Building a minibinder against a Penicillium superoxide dismutase

How does a small protein hold on to a surface where charged and polar groups lie among small nonpolar patches? Each polar group it covers loses contact with water and needs a new partner. That is the problem at this site on Cu-Zn superoxide dismutase from Penicillium, a stretch of strands and loops approached here by an 83-residue minibinder.

Target sequence: MVRGVAFVRGDSKITGVVNFEQIDEKSPTTISWHLTGNDANAERGFHIHEFGDNTNGCTSAGPHFNPFGRAHGGPGDSERHVGDLGNFKTDAAGNSKGTMKDNLVKLIGLESVLGRTLVIHAGTDDLGKGHDAESKSTGNAGPRPSCGVIGLAAEPSCAARPSSLKSLSPSHL

Starting binder: DEEYNRIGQKIFEQIMKKFNIDLKDAKLLKIINMKEVEDRVFSGLEVEYKGKTHSAKALFDLKTEKVLDYYFGLPNKNESYFQ

Folding the sequences together gives this model.
């Protein structure tokens, strides 16, 4: 089992975490999110971008992660980028919490998304259904107000034991 | 992931029935993605039919285990999201 986590932030109020878990290479990756600071009652794109490079905010993360040279689509489409996660919906407070299982996103193998960037967009992904060329590359999802590198995360069951620090006891000397 | 595969298979079978396609004439190649929203699932599939790979999608009700809305891309169609 491999776990990943992206803490998303930027020059905006949009923040939160996106968790990734893949049991083995043949299993779908479970992707779960808890995001705050979005516009209320909105739908917003989020995607995995190719580079874990945040040196120019979220712009330096580059294009959608697309190792197989496909056109942009929705997460349920055969024709999509590996990074094409579609949209999430926000509630009246601007929060979003959800989950999906995805068979193209991997944490194990040559196409692993570890070390790449998850980006939250300011607009709605048209899922490749727009009538312009931009629809087939970015989905017209717009600016990138928040992002985070997908880092390797600890397994929850590994944290049970404190370190065995043996202090020199003066009492028996 | 037993539940993922079980739901994907049910979606596939119900879509094939909607198009009057015998299950022996089609194959579920892949469950691409499955996104839960309350008591429903949005899912995309790859289906082999008449020697070609086609896109299929569904909104599936977890309580009744019925497809509520669906799409299946037959030859000569370019639609990719549910109708």
């Amino acid at each position: 089992m491999v776990r990943g986590v992206a803490f998303v932030r930027g020059d905006s109020k949009i923040t939160g975490v996106v968790n990734f878990e893949q049991i083995d290479e043949k299993s779908p990756t479970t992707i779960s999110w808890h995001l705050t600071g979005n516009d209320a009652n909105a739908e917003r794109g989020f995607h995995i971008h190719e580079f874990g490079d945040n040196t120019n905010g979220c712009t330096s993360a580059g294009p959608h992660f697309n190792p197989f040279g496909r056109a942009h689509g929705g997460p349920g489409d055969s024709e999509r980028h590996v990074g094409d996660l579609g949209n999430f919906k926000t509630d009246a407070a601007g929060n979003s919490k959800g989950t999906m299982k995805d068979n193209l996103v991997k944490l194990i193998g040559l196409e692993s998304v570890l070390g790449r960037t998850l980006v939250i967009h300011a607009g709605t992904d048209d899922l490749g259904k727009g009538h312009d060329a931009e629809s087939k590359s970015t989905g017209n999802a717009g600016p990138r107000p928040s992002c985070g590198v997908i880092g390797l995360a600890a397994e929850p069951s590994c944290a049970a034991r404190p370190s065995s620090l043996k202090s020199l006891s003066p009492s028996h000397l | 992931d037993e539940e993922y595969n079980r739901i994907g298979q049910k979606i596939f079978e119900q879509i094939m029935k909607k198009f009057n396609i015998d299950l022996k004439d089609a194959k579920l190649l892949k469950i691409i993605n499955m996104k839960e929203v309350e008591d429903r699932v949005f899912s995309g599939l790859e289906v082999e039919y008449k020697g070609k790979t086609h896109s299929a999608k569904a909104l599936f009700d977890l309580k009744t285990e019925k497809v509520l809305d669906y799409y299946f891309g037959l030859p000569n169609k370019n639609e990719s999201y549910f109708q």

Every structure and every shift in binding described here comes from computation, with nothing measured. In the starting model, binder residues 31 to 36 form a strand that hydrogen-bonds to the backbone of target T99, K101 and N103. The binder's N-terminal end rests on target P28 and K101, while its E46 and K57 meet the target loop carrying D77 and S78. Each design adds mutations to the baseline, the best design so far, and is compared with it.

What happens when binder M34 and K77 both become glutamine? M34Q with K77Q is predicted to improve binding. Position 34, in the first strand, keeps its backbone hydrogen bond to target K101, and loop position 77 has no lasting target contact before or after. The contacts do not explain the gain, and neither mutation can claim it alone. Both enter the baseline.

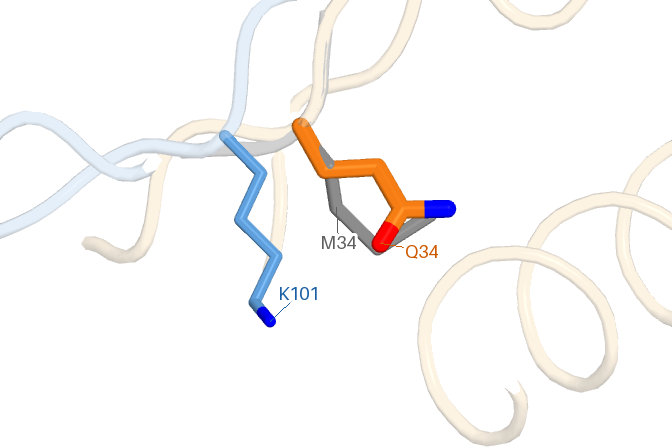
M34Q beside target K101, with the old side chain in gray, the new one in orange and the target in blue, as in all close-ups. Dashes in these pictures mark polar contacts in a single prediction; the text counts only contacts that most of the models share.

How does the first strand respond to K30Q and N33D? The pair is expected to hurt badly, and the model no longer places the binder reliably. Binder K30 only grazes target N103, but N33 lies against P75 and hydrogen-bonds to D102. An aspartate there would face another negative charge, a plausible cause, though K30Q may contribute.

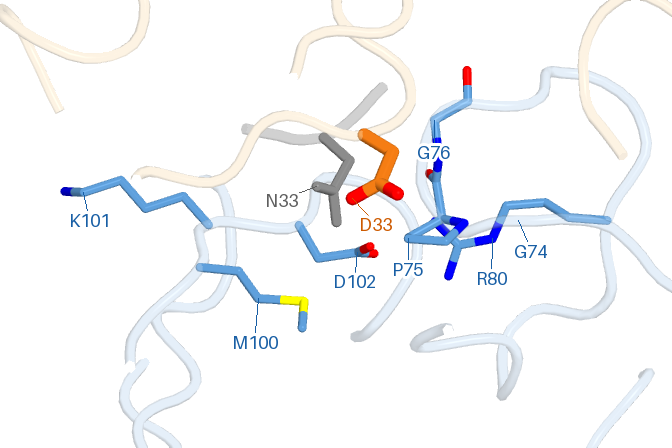
N33D, overlaid on the earlier design's pose, near target P75, R80 and D102.

What about exchanging two binder glutamates, with E36I and E46Y? This is computed to be very unfavorable, leaving the binding geometry uncertain. In the baseline, E36 pairs its backbone with target T99 and leans on that residue, while E46, in the second strand, touches target S78. Bulkier, less polar side chains may suit these hydroxyl-bearing neighbors poorly, but the two effects cannot be separated.

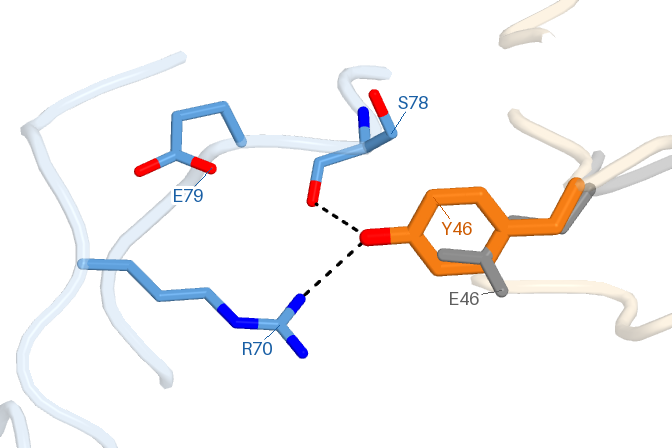
E46Y with target R70, S78 and E79.

What do I32N and Q34R do to the middle of the first strand? They are predicted to impair binding severely, and no dependable arrangement emerges. Binder I32 normally covers target G76 and S78 and shares a backbone hydrogen bond with N103. Asparagine would give up that nonpolar cover, while arginine at 34 would bring positive charge near target K101. Either could be responsible.

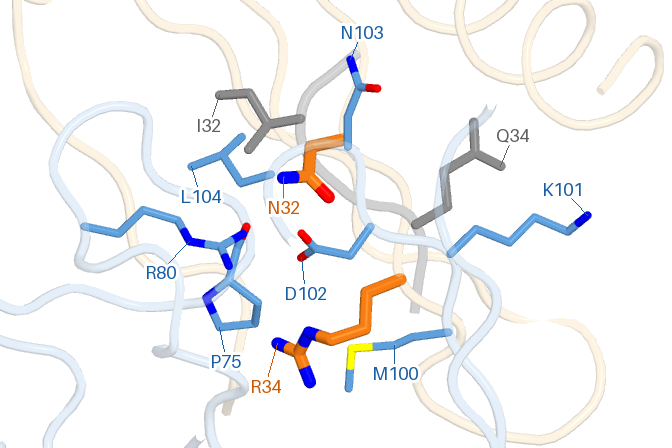
I32N and Q34R, overlaid on the earlier design's pose, near target P75, K101, N103 and L104.

How do the conservative mutations I31V and E46Q fare? Predicted binding stays about level, so the baseline stands. Valine keeps the hydrogen bond from binder position 31 to target N103, as one might expect of a bond made by the backbone. Glutamine at 46 has only a glancing contact with target S78, suggesting that close packing there is dispensable.

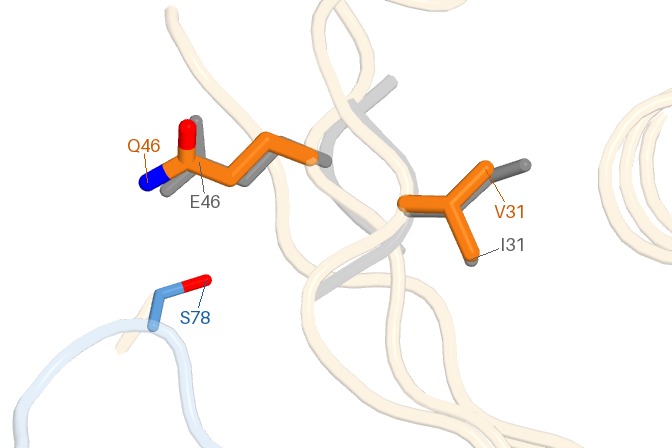
I31V and E46Q with target S78.

What follows from D1E and Y4I at the binder's N-terminal end? A large loss of binding is predicted, with no trustworthy placement on the target. Binder D1 and the first helix's Y4 both rest on target P28 and K101, and D1 forms a salt bridge with that lysine. Glutamate keeps the charge but lengthens the reach, and isoleucine removes a flat ring; either may spoil the fit.

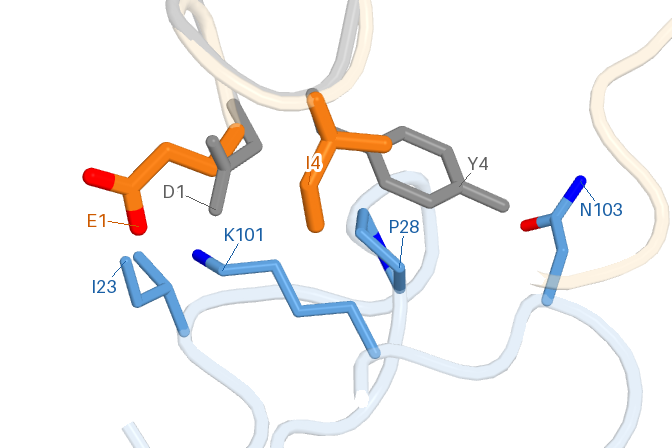
D1E and Y4I, overlaid on the earlier design's pose, near target P28, K101 and N103.

What if K35M replaces a lysine in the binder's first strand? This mutation is expected to help. The lysine hydrogen-bonds to the backbone of target N87 and lies against M100. Methionine gives up that bond, keeps M100 and also reaches target W33. A flexible, uncharged chain probably suits these nonpolar neighbors better, since it has no charge to pull out of water. K35M joins the baseline.

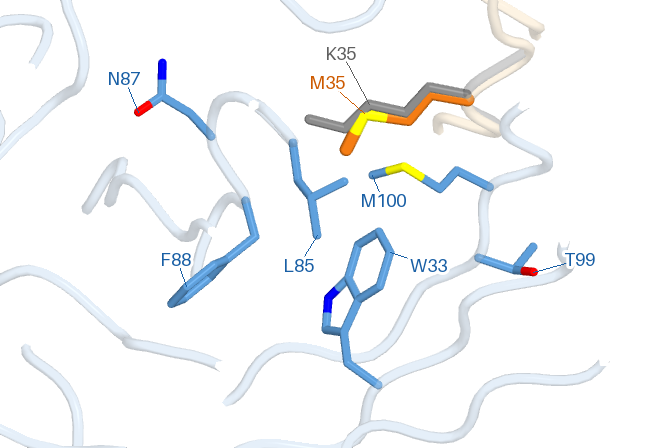
K35M among target W33, N87 and M100.

Where do D1W and Y81K take the design? Together they are computed to be unfavorable. Tryptophan at binder position 1 still touches target P28 but loses both the packing and the salt bridge with K101. Loop position 81 makes no consistent target contact in either form. The lost charge pair is the likelier explanation, although it is not tested alone.

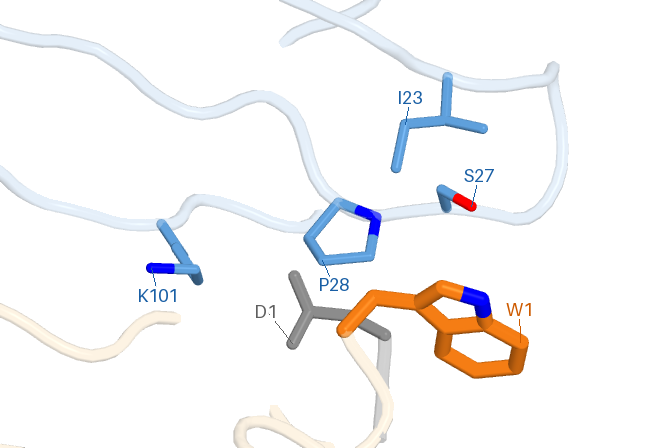
D1W near target P28 and K101.

What comes of Y4W combined with M35K? Binding is predicted to suffer. Tryptophan at binder position 4 adds target N103 to its contacts with P28 and K101, and binder E46 gains a hydrogen bond to target S78. The restored lysine, however, trades target W33 for its old bond to N87. Undoing K35M could account for the decline, so the tryptophan's own effect stays unknown.

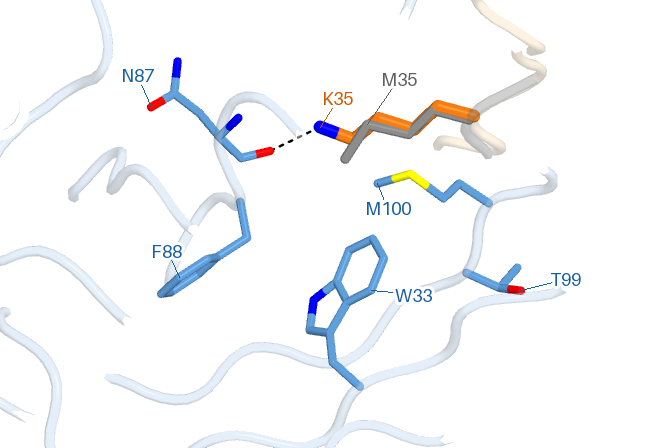
M35K among target W33, N87 and M100.

How does the binder take two phenylalanines, Y4F and K30F? The combination is computed to be favorable. F4 keeps target P28 and K101 and adds N103. F30 settles against target N103 and L104, which the lysine only brushed, and binder E46 again hydrogen-bonds to target S78. The rings plausibly cover more surface without burying polar groups of their own, though their shares are unknown. Both are carried into the baseline.

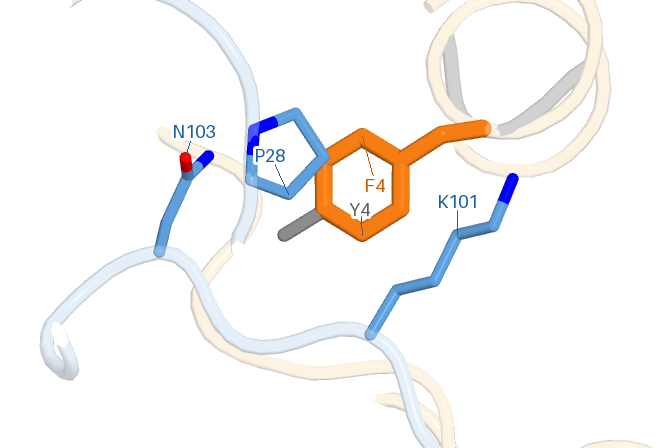
Y4F with target P28, K101 and N103.

What changes with I32L and Q77M? Little difference in binding is expected, and neither is kept. Leucine shifts the packing of binder position 32 from target G76 to D77 and S78, preserving the backbone bond to N103. Methionine at binder position 77 loses faint contacts with target K129 and K136. One nonpolar side chain seems able to stand in for another at 32.

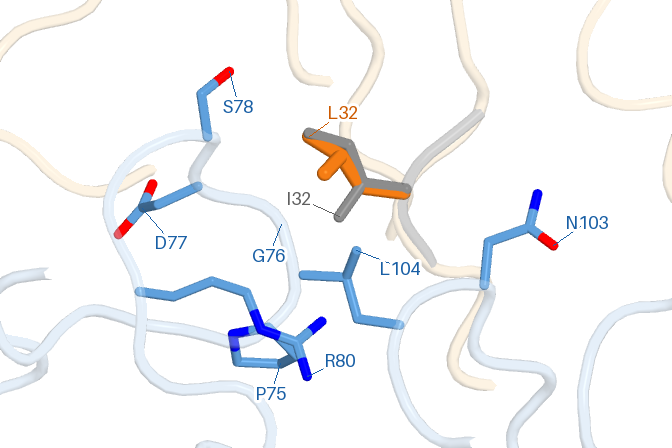
I32L near target G76, D77, S78 and N103.

What does Q83E do at the binder's C-terminus? It is computed to be roughly neutral. Glutamine rests on target L127, whereas glutamate just skims target K129. Opposite charges come near each other without forming a salt bridge, perhaps because a chain end is mobile and well hydrated. The baseline keeps Q83.

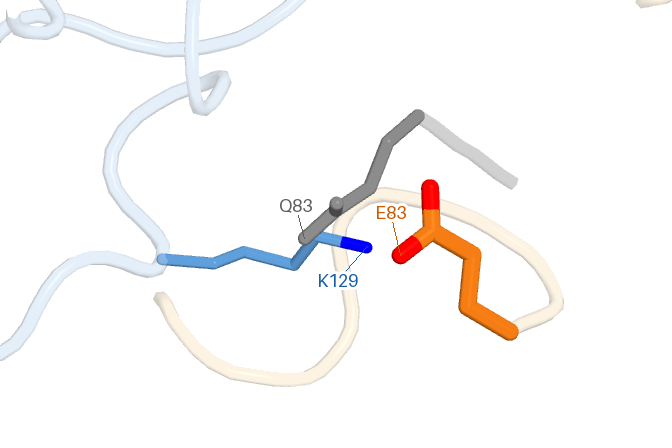
Q83E near target K129, with the old binder overlaid on the new pose.

And reversing a charge in a binder loop, with E79K? Predicted binding hardly moves. E79 sits near the like charge of target D77, and lysine removes that pairing but finds no steady partner. Water may already screen the repulsion. The mutation is set aside.

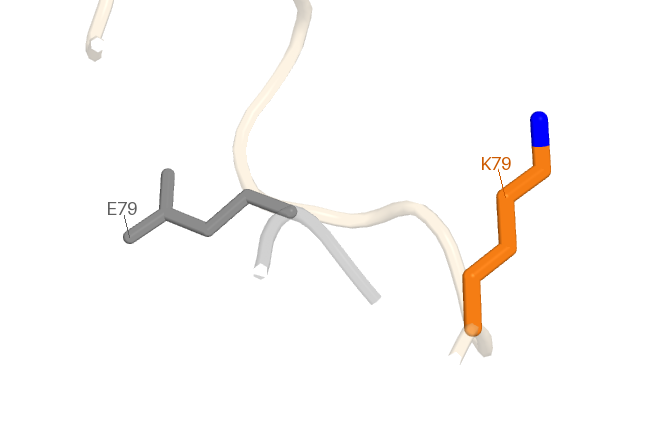
E79K, with the old binder overlaid on the new pose and no target residue close enough to draw.

How does N33T behave in the first strand? It is expected neither to help nor to hurt. Threonine retains the contact with target P75 and the hydrogen bond to D102, adding packing on D102 and a bond to the K101 backbone. Nearby, binder I32 moves from target G76 to L104, and binder Y81 reaches target G76 and D77. The added contacts bring no clear predicted gain, so N33 stays.

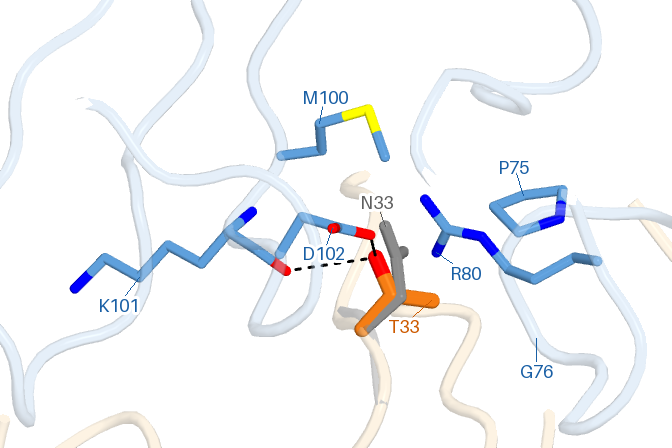
N33T among target P75, K101 and D102.

What about an acid beside target K101, through Q34E? The computed effect on binding is negligible. Binder position 34 keeps its backbone bond to K101 but forms no salt bridge, while binder I32 picks up target L104. Being a lysine's backbone partner does not ensure that the side chains meet. Q34 remains.

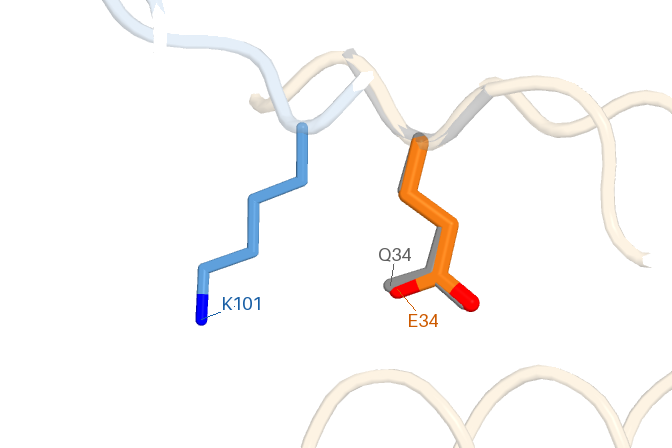
Q34E beside target K101.

What does I32M bring on its own? Binding is predicted to remain much the same. Methionine at binder position 32 keeps target G76 and the backbone bond to N103, and extends to target D77 and L104. As with leucine, the exact nonpolar shape appears to matter little, and the baseline is unchanged.

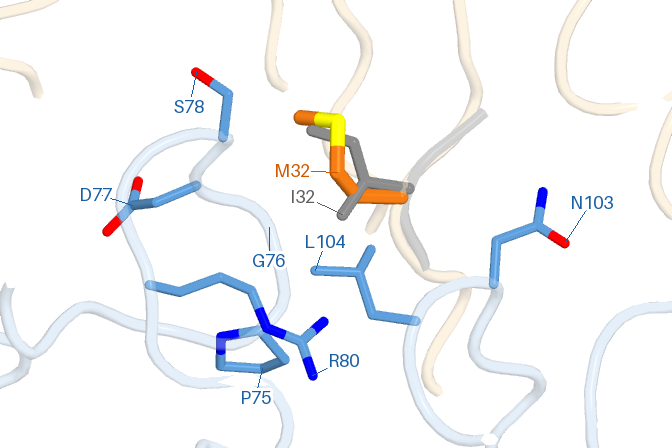
I32M near target G76, D77, N103 and L104.

How does N33D fare when paired with F82I? This design is predicted to impair binding. Binder D33 gains a salt bridge to target R80 and a hydrogen bond to the G76 backbone, but its bond to D102 gives way to a close approach of like charges. Binder M35 loses target W33, E46 loses its bond to S78, and I32 slips from G76 to L104. Loop position 82 stays without a stable contact. Both designs containing D33 decline, which points to repulsion from D102, though neither isolates it.

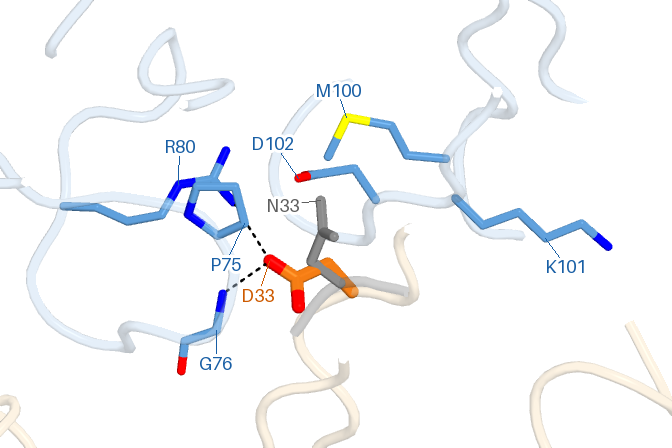
N33D among target G76, R80 and D102.

What results from G44H and Q77D? They are expected to hurt substantially. Histidine in the binder's second strand presses on target G76, which glycine only just reaches, and aspartate at 77 loses the light contacts with target K129 and K136. Elsewhere, binder M35, E36 and E46 lose their packing on target W33, T99 and S78, respectively. The larger side chain at 44 may wedge the surfaces apart, but Q77D could share the blame.

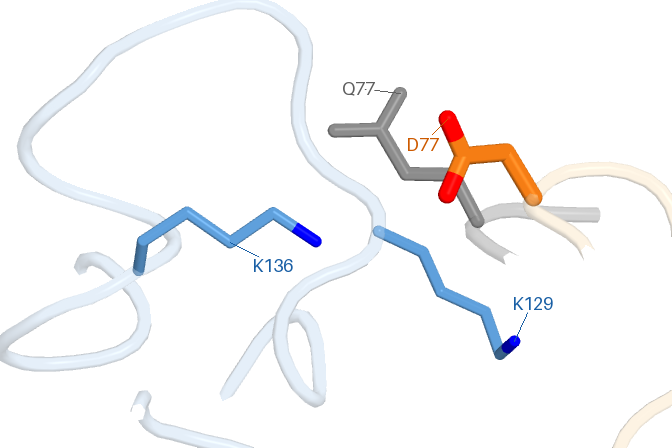
Q77D with target K129 and K136.

The best design overall therefore carries Y4F, K30F, M34Q, K35M and K77Q. It is predicted to bind far better than the starting binder, with a confidently modelled interface.

Final binder: DEEFNRIGQKIFEQIMKKFNIDLKDAKLLFIINQMEVEDRVFSGLEVEYKGKTHSAKALFDLKTEKVLDYYFGLPNQNESYFQ

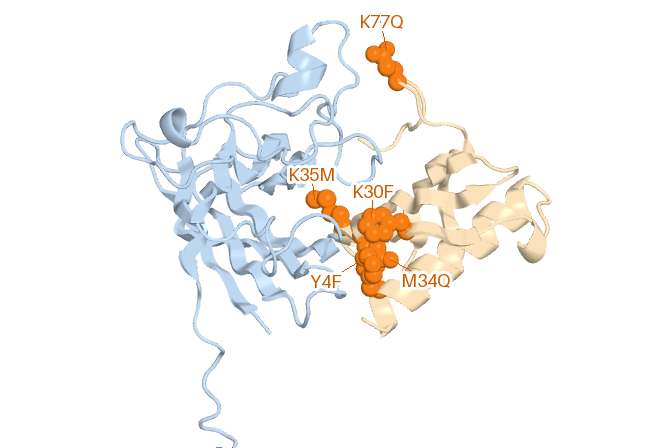
The final complex, with the target in pale blue, the binder in pale orange and side chains that differ from the start as orange spheres.

So what does this target want? The predictions favor a binder strand, positions 31 to 36, whose backbone bonds to target T99, K101 and N103. Along it, they favor methionine at 35 against target W33 and M100, a nonpolar side chain at 32, and a small, neutral hydrogen-bonding residue at 33 facing target D102. Position 34 accepts glutamine or glutamate. Phenylalanines at 4 and 30, supported as a pair, cover target P28, K101, N103 and L104. Binder D1 and K57 supply salt bridges to target K101 and D77, though K57 is never varied.

The predictions argue against lysine at 35. More tentatively, since these come from paired mutations, they disfavor an acid at 33, asparagine at 32, arginine at 34, bulk at 44 or 46, isoleucine at 4 or 36, and replacing D1. Changing the charge at loop positions 79 and 83 offers little predicted benefit.